# Side-chain swaps in an antibody Fv against a winged helix-turn-helix regulator

The target is a winged helix-turn-helix transcriptional regulator from Actinomycetota.

Target sequence: MPSKTNDTSVQPAESHHEDTIRARPDELYELHARICKAIADPKRLCILNELRDGPRSVGEIASALGFSQPNTSQHLAILRSRGILTSSRSGPTIYYALRTTKVIEAVDLLREFMAEVLGGGDNLDAGVLEARAGR

Starting Fv, numbered sequentially along each chain: VH: QVQLVQSGAEVKKPGSSVKVSCKASGYTFADYQISWVRQAPGQGLEYLGYIIPRVDFTNYNDKFKGRVTITADKSTSTAYMELSSLRSEDTAVYYCARRDFKAEDRSLDVWGQGTMVTVSS VL: DVVMTQSPLSLPVTLGQPASISCRSSQSLLDSAGDTRLYWFQQRPGQSPRRLIYKVSNRASGVPDRFSGSGSGTDFTLKISRVEAEDVGVYYCMQTLYGPLTFGQGTKLEIK

A model of the two together, with the target as the first chain:
Amino acid sequence: MPSKTNDTSVQPAESHHEDTIRARPDELYELHARICKAIADPKRLCILNELRDGPRSVGEIASALGFSQPNTSQHLAILRSRGILTSSRSGPTIYYALRTTKVIEAVDLLREFMAEVLGGGDNLDAGVLEARAGR
Amino acid sequence: QVQLVQSGAEVKKPGSSVKVSCKASGYTFADYQISWVRQAPGQGLEYLGYIIPRVDFTNYNDKFKGRVTITADKSTSTAYMELSSLRSEDTAVYYCARRDFKAEDRSLDVWGQGTMVTVSS
Amino acid sequence: DVVMTQSPLSLPVTLGQPASISCRSSQSLLDSAGDTRLYWFQQRPGQSPRRLIYKVSNRASGVPDRFSGSGSGTDFTLKISRVEAEDVGVYYCMQTLYGPLTFGQGTKLEIK
Repeated sequence: MPSKTNDTSVQPAESHHEDTIRARPDELYELHARICKAIADPKRLCILNELRDGPRSVGEIASALGFSQPNTSQHLAILRSRGILTSSRSGPTIYYALRTTKVIEAVDLLREFMAEVLGGGDNLDAGVLEARAGR
Repeated sequence: QVQLVQSGAEVKKPGSSVKVSCKASGYTFADYQISWVRQAPGQGLEYLGYIIPRVDFTNYNDKFKGRVTITADKSTSTAYMELSSLRSEDTAVYYCARRDFKAEDRSLDVWGQGTMVTVSS
Repeated sequence: DVVMTQSPLSLPVTLGQPASISCRSSQSLLDSAGDTRLYWFQQRPGQSPRRLIYKVSNRASGVPDRFSGSGSGTDFTLKISRVEAEDVGVYYCMQTLYGPLTFGQGTKLEIK
């Protein structure tokens, strides 16, 4: 049986060789943009950082950050709708968690990048700027 | 007042499993993270994972993924860590520790007394 | 995994003298909110570890003011201004920014 037919009617565990990650590049960029838009908000970045250490309720997040509960709930709904957060219920209370830590790790890398650029004395970035200015 | 009391020392054969208990008192057990950390004789500290009992949420160190299971029983205020397929290098003192993730410091603020697990043939 | 490297690993000190312990991380510990997720623990002989310093420089409750922490980015220091007999033990740095949580190898402080 030709398991190599790449039948799209089933979601096979094995696709053809090494092209699977690039099957839909335009769709991938659109998904990336949706994620980036969800995190392009100072309050949502603060919320993500609070969730680094595990699940929290709306009230716990709002209290920790000094935000109103309605505003916090709106931001959580945005993050959840984009698949960045999951939620679960314990009694009357809903708890939110990072689906994975990958989003906050990416944000940390962006902050590290910004610190390198803005911190001055970064050899690579400073050297590039100096070379361009010296022309 | 806040206390974590662990089960007693264990001697195990390679290939078997061990389950260590950690009974909490003096606080609202369900609302705090319980982390597990081990220390091989004469060695440093190594993190295994945690649970938040209220929501049964676990996070594991990938080094132990597939061998470690962390659970909690809210009715007895007790957390458990089970390590399977034991090897001699798993010989260590196993600690549970509470993480005060609501406070500013967010540290491992209360530690159990430790449980010695010896794996020998 | 983020590697935490302490030096020295063994630190003999004369009573009343200062002590300094270095911890270096393989990656920056600065989080997206501007906090640096570096912690210090003390383990006295035969005891469980106890919290000492959180977020680089903040002493935990009940920790004497002779203990201080400093550093940024990847380089951190724990200092004891005047070592006392009860300070004997092993000191660990820990990071919580990246999973899994990782500890330094420990620095054993002894009285000469």

All structures and binding outcomes described here are computed predictions, and none comes from an experiment.

## 1. Heavy-chain Arg54→Glu / light-chain Tyr98→Lys

For heavy-chain Arg54→Glu / light-chain Tyr98→Lys, predicted binding holds steady. Arg54 lies against target Ser90 and Tyr95. Glutamate keeps the backbone hydrogen bond to Ser90 and trades that packing for another hydrogen bond to the serine. In the light chain, Tyr98 rests on target Glu105, which lysine only grazes despite its complementary charge. The starting design remains the parent, against which the next mutant is judged.

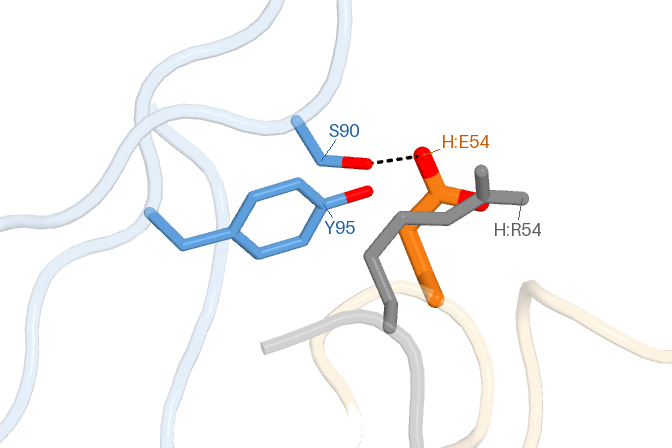
Heavy-chain Arg54→Glu beside target Ser90 and Tyr95, with the old side chain gray, the new one orange and target residues blue. Only one of the repeated predictions is pictured each time, with dashes for its possible hydrogen bonds; the text counts only contacts that most of the models share.

## 2. Light-chain Ser32→Leu / Gly99→Phe

Applied to the parent, light-chain Ser32→Leu / Gly99→Phe is predicted to benefit binding. Ser32 touches target Val107 and makes a backbone hydrogen bond to Asp108. Leucine gives up that bond but spreads across Asn49, Val107 and Arg111, while light-chain Asp31 gains contact with Asn49.

Position 99 has no lasting target contact as either residue. A larger nonpolar side chain against the target's helices at position 32 is therefore the likelier explanation, although the swaps are not tested separately. Both pass into the new parent.

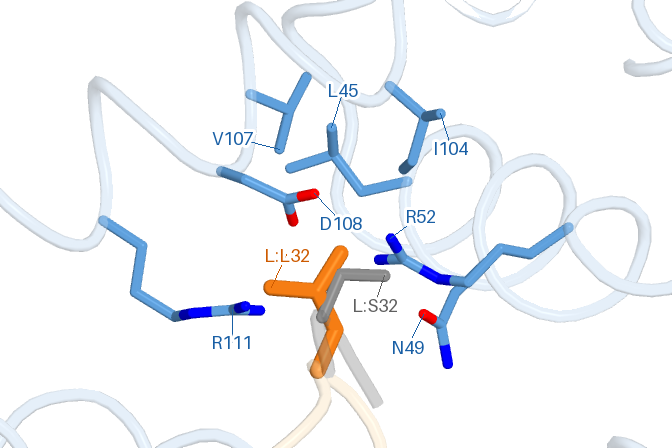
Light-chain Ser32→Leu among target Leu45, Asn49, Val107, Asp108 and Arg111.

## 3. Light-chain Leu32→Met / Tyr98→Arg

In the presence of light-chain Leu32→Met / Tyr98→Arg, modelled binding appears unaffected. Methionine keeps leucine's contacts with target Asn49 and Val107 and exchanges Arg111 for Leu45, suggesting that either nonpolar side chain can cover this patch. Tyr98 lies on target Asp108 in this parent, whereas arginine lies on Glu105 without forming a salt bridge. The parent is retained.

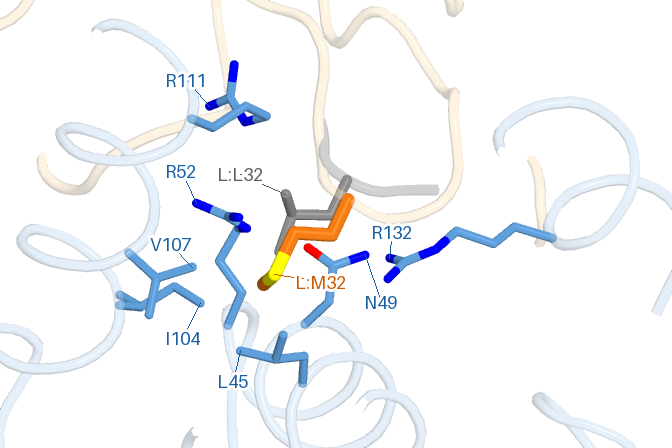
Light-chain Leu32→Met near target Leu45, Asn49, Val107 and Arg111.

## 4. Light-chain Asp31→Gly

The light-chain Asp31→Gly mutant is predicted to bind less well and is dropped. Aspartate sits against target Asn49 and hydrogen-bonds to it, while glycine merely brushes Arg111. A close approach of like charges, light-chain Arg37 and target Arg52, also disappears without rescuing the mutant. Removing the side chain may both cost contact and loosen this loop, CDR-L1, since glycine allows the backbone unusual freedom.

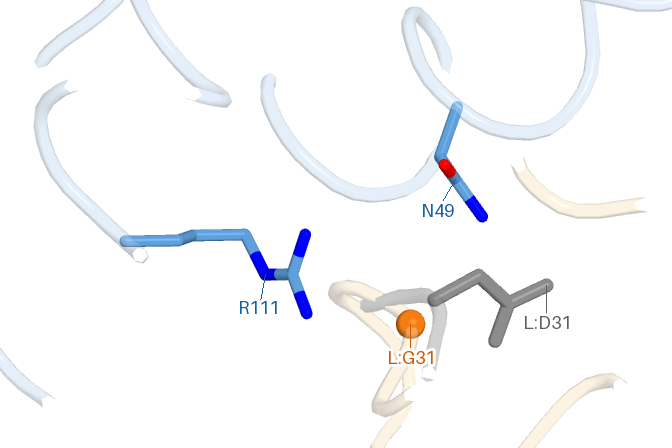
Light-chain Asp31→Gly with target Asn49 and Arg111.

## 5. Light-chain Leu97→Phe

Swapped into the parent, light-chain Leu97→Phe impairs predicted binding. Both residues lean on target Arg52, but only leucine makes a backbone hydrogen bond to it. Light-chain Leu32 also loses contact with target Arg111, although light-chain Arg37 no longer crowds the charge of Arg52. The rigid ring probably fits this spot poorly and disturbs its neighbors, so leucine stays.

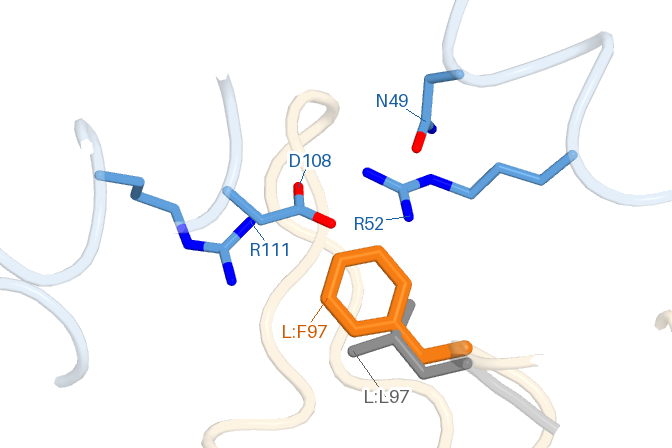
Light-chain Leu97→Phe beside target Asn49, Arg52, Asp108 and Arg111.

## 6. Light-chain Leu30→Glu

For light-chain Leu30→Glu, computed binding is about the same. Glutamate preserves the backbone hydrogen bond to target Arg111 and adds a salt bridge to it. Exposed ion pairs often repay little more than the cost of shedding their water, which may be the case here. The swap is not kept.

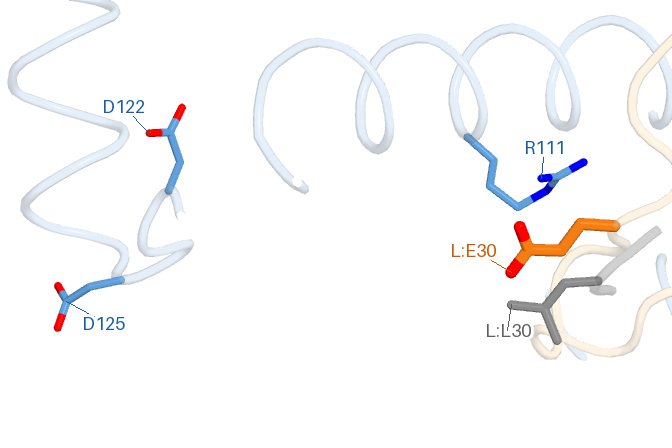
Light-chain Leu30→Glu near target Arg111, Asp122 and Asp125.

## 7. Heavy-chain Arg99→Gly / light-chain Leu30→Thr

Heavy-chain Arg99→Gly / light-chain Leu30→Thr is predicted to be severely detrimental to binding. In the parent, Arg99 forms a salt bridge with target Asp53, and Leu30 makes a backbone hydrogen bond to target Arg111. The mutant cannot be placed reliably on the target, so its contacts are unknown.

Because position 30 tolerates glutamate, suspicion falls on the loss of arginine from CDR-H3, though the paired swap cannot prove this. Both swaps are discarded.

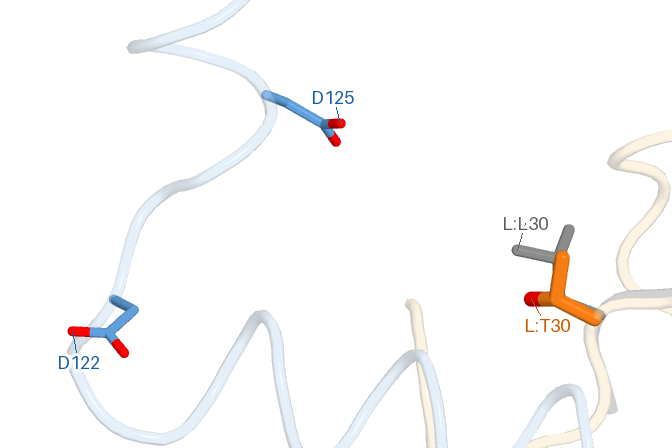
Light-chain Leu30→Thr with target Asp122 and Asp125.

## 8. Light-chain Leu30→Phe

With light-chain Leu30→Phe, predicted binding appears unchanged. The backbone hydrogen bond to target Arg111 persists, and light-chain Tyr98 gains a hydrogen bond to the same arginine. Leucine, glutamate and phenylalanine fare alike, plausibly because a backbone contact asks little of the side chain. The parent keeps Leu30.

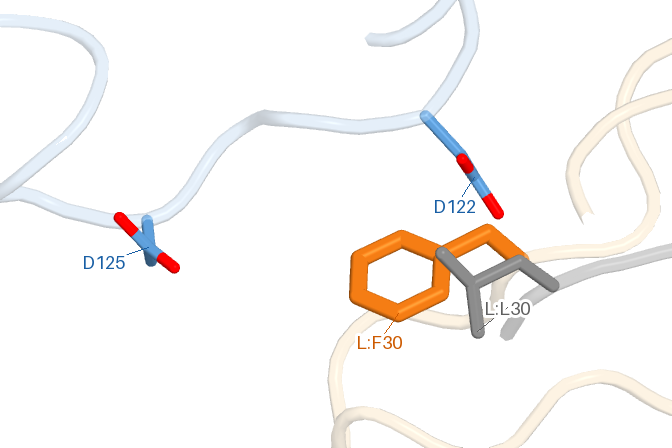
Light-chain Leu30→Phe with target Asp122 and Asp125.

## 9. Heavy-chain Phe57→Tyr

The heavy-chain Phe57→Tyr mutant shows neither gain nor loss in predicted binding. Either ring rests on target Pro55 and Ala97, and the added hydroxyl finds no partner on the target. The shared aromatic ring seems to do the work, and Phe57 stays.

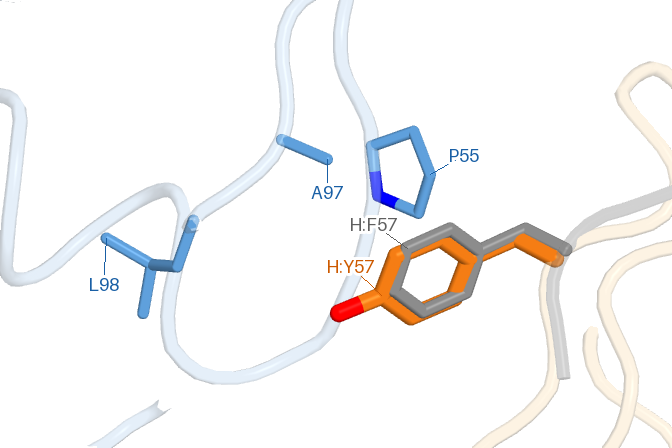
Heavy-chain Phe57→Tyr beside target Pro55, Ala97 and Leu98.

## 10. Light-chain Ala33→Phe

Introduced into the parent, light-chain Ala33→Phe weakens modelled binding. Alanine only skims target Asn49 and Arg132. Phenylalanine reaches Cys46 and Leu65, but light-chain Asp31 loses its packing against Asn49. The bulky ring may win its new contacts by shifting the loop out of a better position. The swap is rejected.

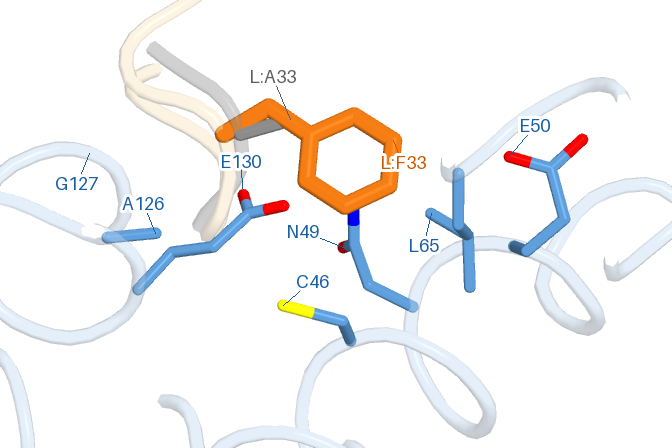
Light-chain Ala33→Phe among target Cys46, Asn49, Glu50 and Leu65.

## 11. Heavy-chain Phe101→Tyr / light-chain Asp31→Thr

For heavy-chain Phe101→Tyr / light-chain Asp31→Thr, expected binding stays level. Phe101 lies against target Asp53 and Arg56, whereas tyrosine lies against Asp53 and Gly54 and hydrogen-bonds to the Pro55 backbone. In the light chain, Thr31 lacks aspartate's hydrogen bond to target Asn49 and only grazes Asn49 and Arg111, while Leu32 also loses contact with Asn49.

A gain in one chain could offset a loss in the other, or both swaps could be neutral. Neither is carried forward.

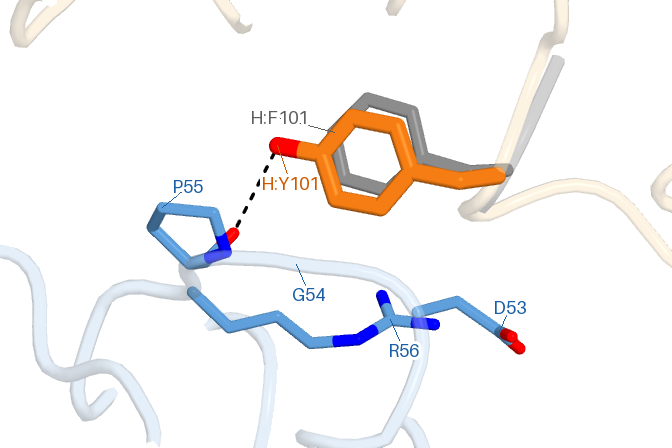
Heavy-chain Phe101→Tyr alongside target Asp53, Gly54, Pro55 and Arg56.

## 12. Light-chain Tyr98→Gln

Applied to the parent, light-chain Tyr98→Gln is predicted to improve binding. Where tyrosine simply rests on target Asp108, glutamine hydrogen-bonds to it and packs against Glu105. Elsewhere in the light chain, Ser28 and Asp31 gain backbone hydrogen bonds to target Glu112 and Arg111 respectively, and Leu97 gains contact with Asp108.

A slim, neutral hydrogen-bond donor may let both loops settle against this acidic helix. Lysine and arginine, each tried alongside another swap, make no such bond to Asp108. This mutant becomes the parent.

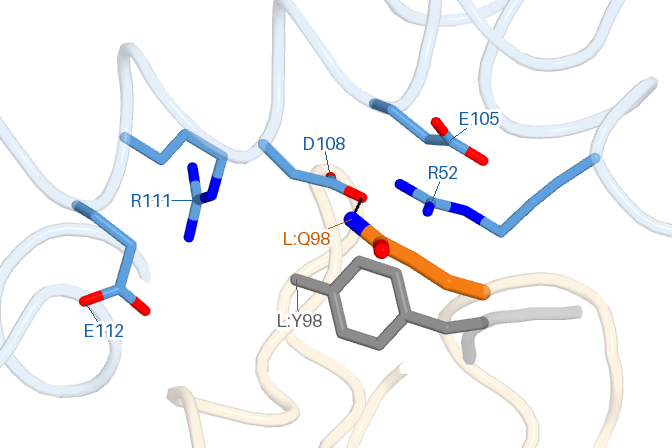
Light-chain Tyr98→Gln near target Glu105, Asp108, Arg111 and Glu112.

## 13. Heavy-chain Ile52→Phe

In the presence of heavy-chain Ile52→Phe, computed binding appears enhanced. Isoleucine touches target Gly54 and Pro55. Phenylalanine spans from Pro55 in the loop to Tyr95 on a strand, and heavy-chain Val55 gains contact with target Ser88. Aromatic rings pack well against both proline and tyrosine, which probably explains the benefit. Phe52 joins the parent.

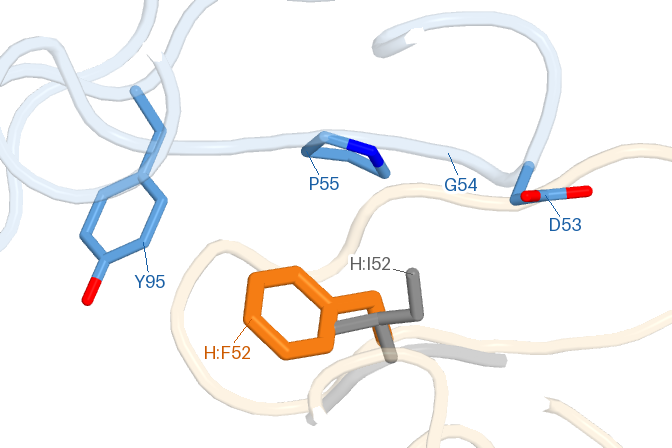
Heavy-chain Ile52→Phe with target Asp53, Gly54, Pro55 and Tyr95.

## 14. Heavy-chain Phe57→Tyr / light-chain Asp31→His

The heavy-chain Phe57→Tyr / light-chain Asp31→His mutant is predicted to bind worse and is set aside. Tyr57 keeps the contacts with target Pro55 and Ala97 and adds a hydrogen bond to the Leu98 backbone. Asp31 only brushes target Asn49, Arg52 and Arg111 in this parent, while histidine packs against Asn49 and hydrogen-bonds to it.

However, light-chain Ser28 loses its bond to target Glu112, and light-chain Leu32 leaves Val107. Since Tyr57 alone is neutral in an earlier parent, displacement of CDR-L1 by histidine is the likelier cause, though an unproven one.

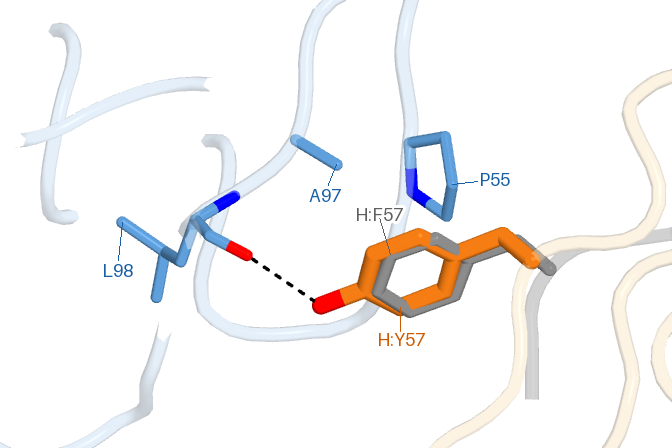
Heavy-chain Phe57→Tyr near target Pro55, Ala97 and Leu98.

## 15. Heavy-chain Arg54→Lys / Val55→Ile

Swapped into the parent, heavy-chain Arg54→Lys / Val55→Ile leaves predicted binding essentially unaltered. Lysine lies on target Ser90 and Tyr95, as arginine does. Isoleucine keeps valine's contacts with Ser88 and Tyr95 and also reaches Pro55. These conservative swaps seem to offer much the same surface, and neither is adopted.

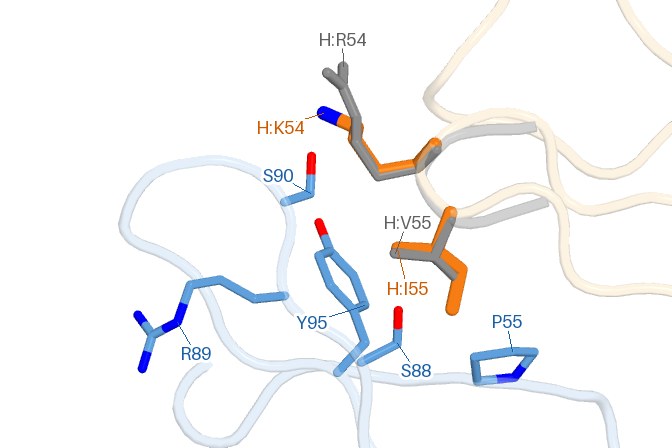
Heavy-chain Arg54→Lys / Val55→Ile beside target Pro55, Ser88, Ser90 and Tyr95.

## 16. Light-chain Ala33→Gly

For light-chain Ala33→Gly, modelled binding is steady. Both residues make only glancing contact with target Asn49, and light-chain Leu30 gains a backbone hydrogen bond to target Arg111. Together with the phenylalanine result, this suggests that position 33 contributes little directly and is best kept small. The parent stands.

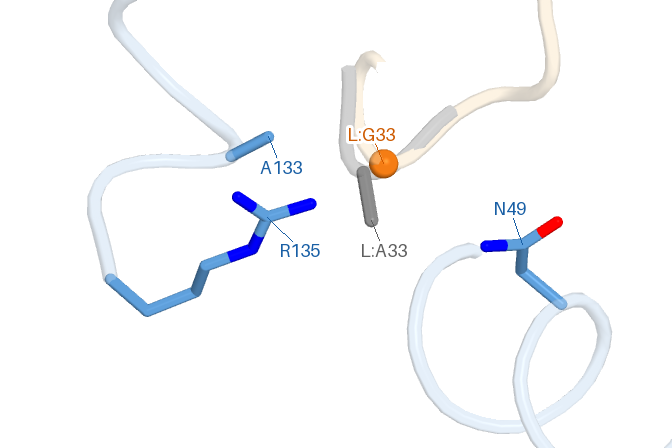
Light-chain Ala33→Gly with target Asn49, Ala133 and Arg135.

## The resulting design

Mutant 13 is the best of the series and is predicted to bind far better than the starting Fv, with a confidently modelled interface. It carries heavy-chain Ile52→Phe and light-chain Ser32→Leu / Tyr98→Gln / Gly99→Phe.

Final sequence: VH: QVQLVQSGAEVKKPGSSVKVSCKASGYTFADYQISWVRQAPGQGLEYLGYIFPRVDFTNYNDKFKGRVTITADKSTSTAYMELSSLRSEDTAVYYCARRDFKAEDRSLDVWGQGTMVTVSS VL: DVVMTQSPLSLPVTLGQPASISCRSSQSLLDLAGDTRLYWFQQRPGQSPRRLIYKVSNRASGVPDRFSGSGSGTDFTLKISRVEAEDVGVYYCMQTLQFPLTFGQGTKLEIK

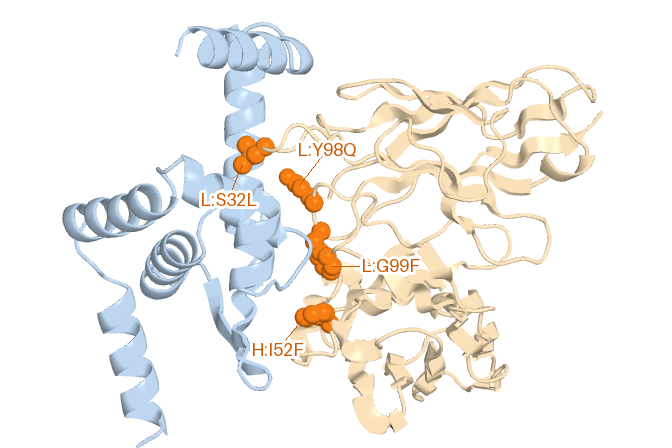
The whole final complex, with the target pale blue, the binder pale orange and side chains that differ from the start as orange spheres.

## What this target wants from a binder

The predictions favor positive charge around target Asp53. Heavy-chain Arg99 and Arg106 and light-chain Arg37 all form salt bridges with it, and heavy-chain Gln33 hydrogen-bonds to its backbone. Heavy-chain Arg106 and Lys102 also pair with target Glu50 and Glu60 respectively.

Around target Pro55, Tyr95 and Ala97, the models favor aromatic rings at heavy-chain 52 and 57, supported by a long side chain at 54 and a branched nonpolar one at 55. Another ring, at heavy-chain 101, covers target Asp53 and Arg56.

Against the target's helices, they favor a nonpolar residue such as leucine at light-chain 32, leucine at 97 beside target Arg52, and glutamine at 98 to bond with target Asp108. Light-chain 30 accepts varied side chains.

The predictions argue against phenylalanine at light-chain 33 or 97 and glycine at 31. Less directly, they also argue against histidine at light-chain 31 and removal of heavy-chain Arg99. An added contact alone is a poor guide to predicted binding, so each swap is best judged along with what its neighbors gain or lose.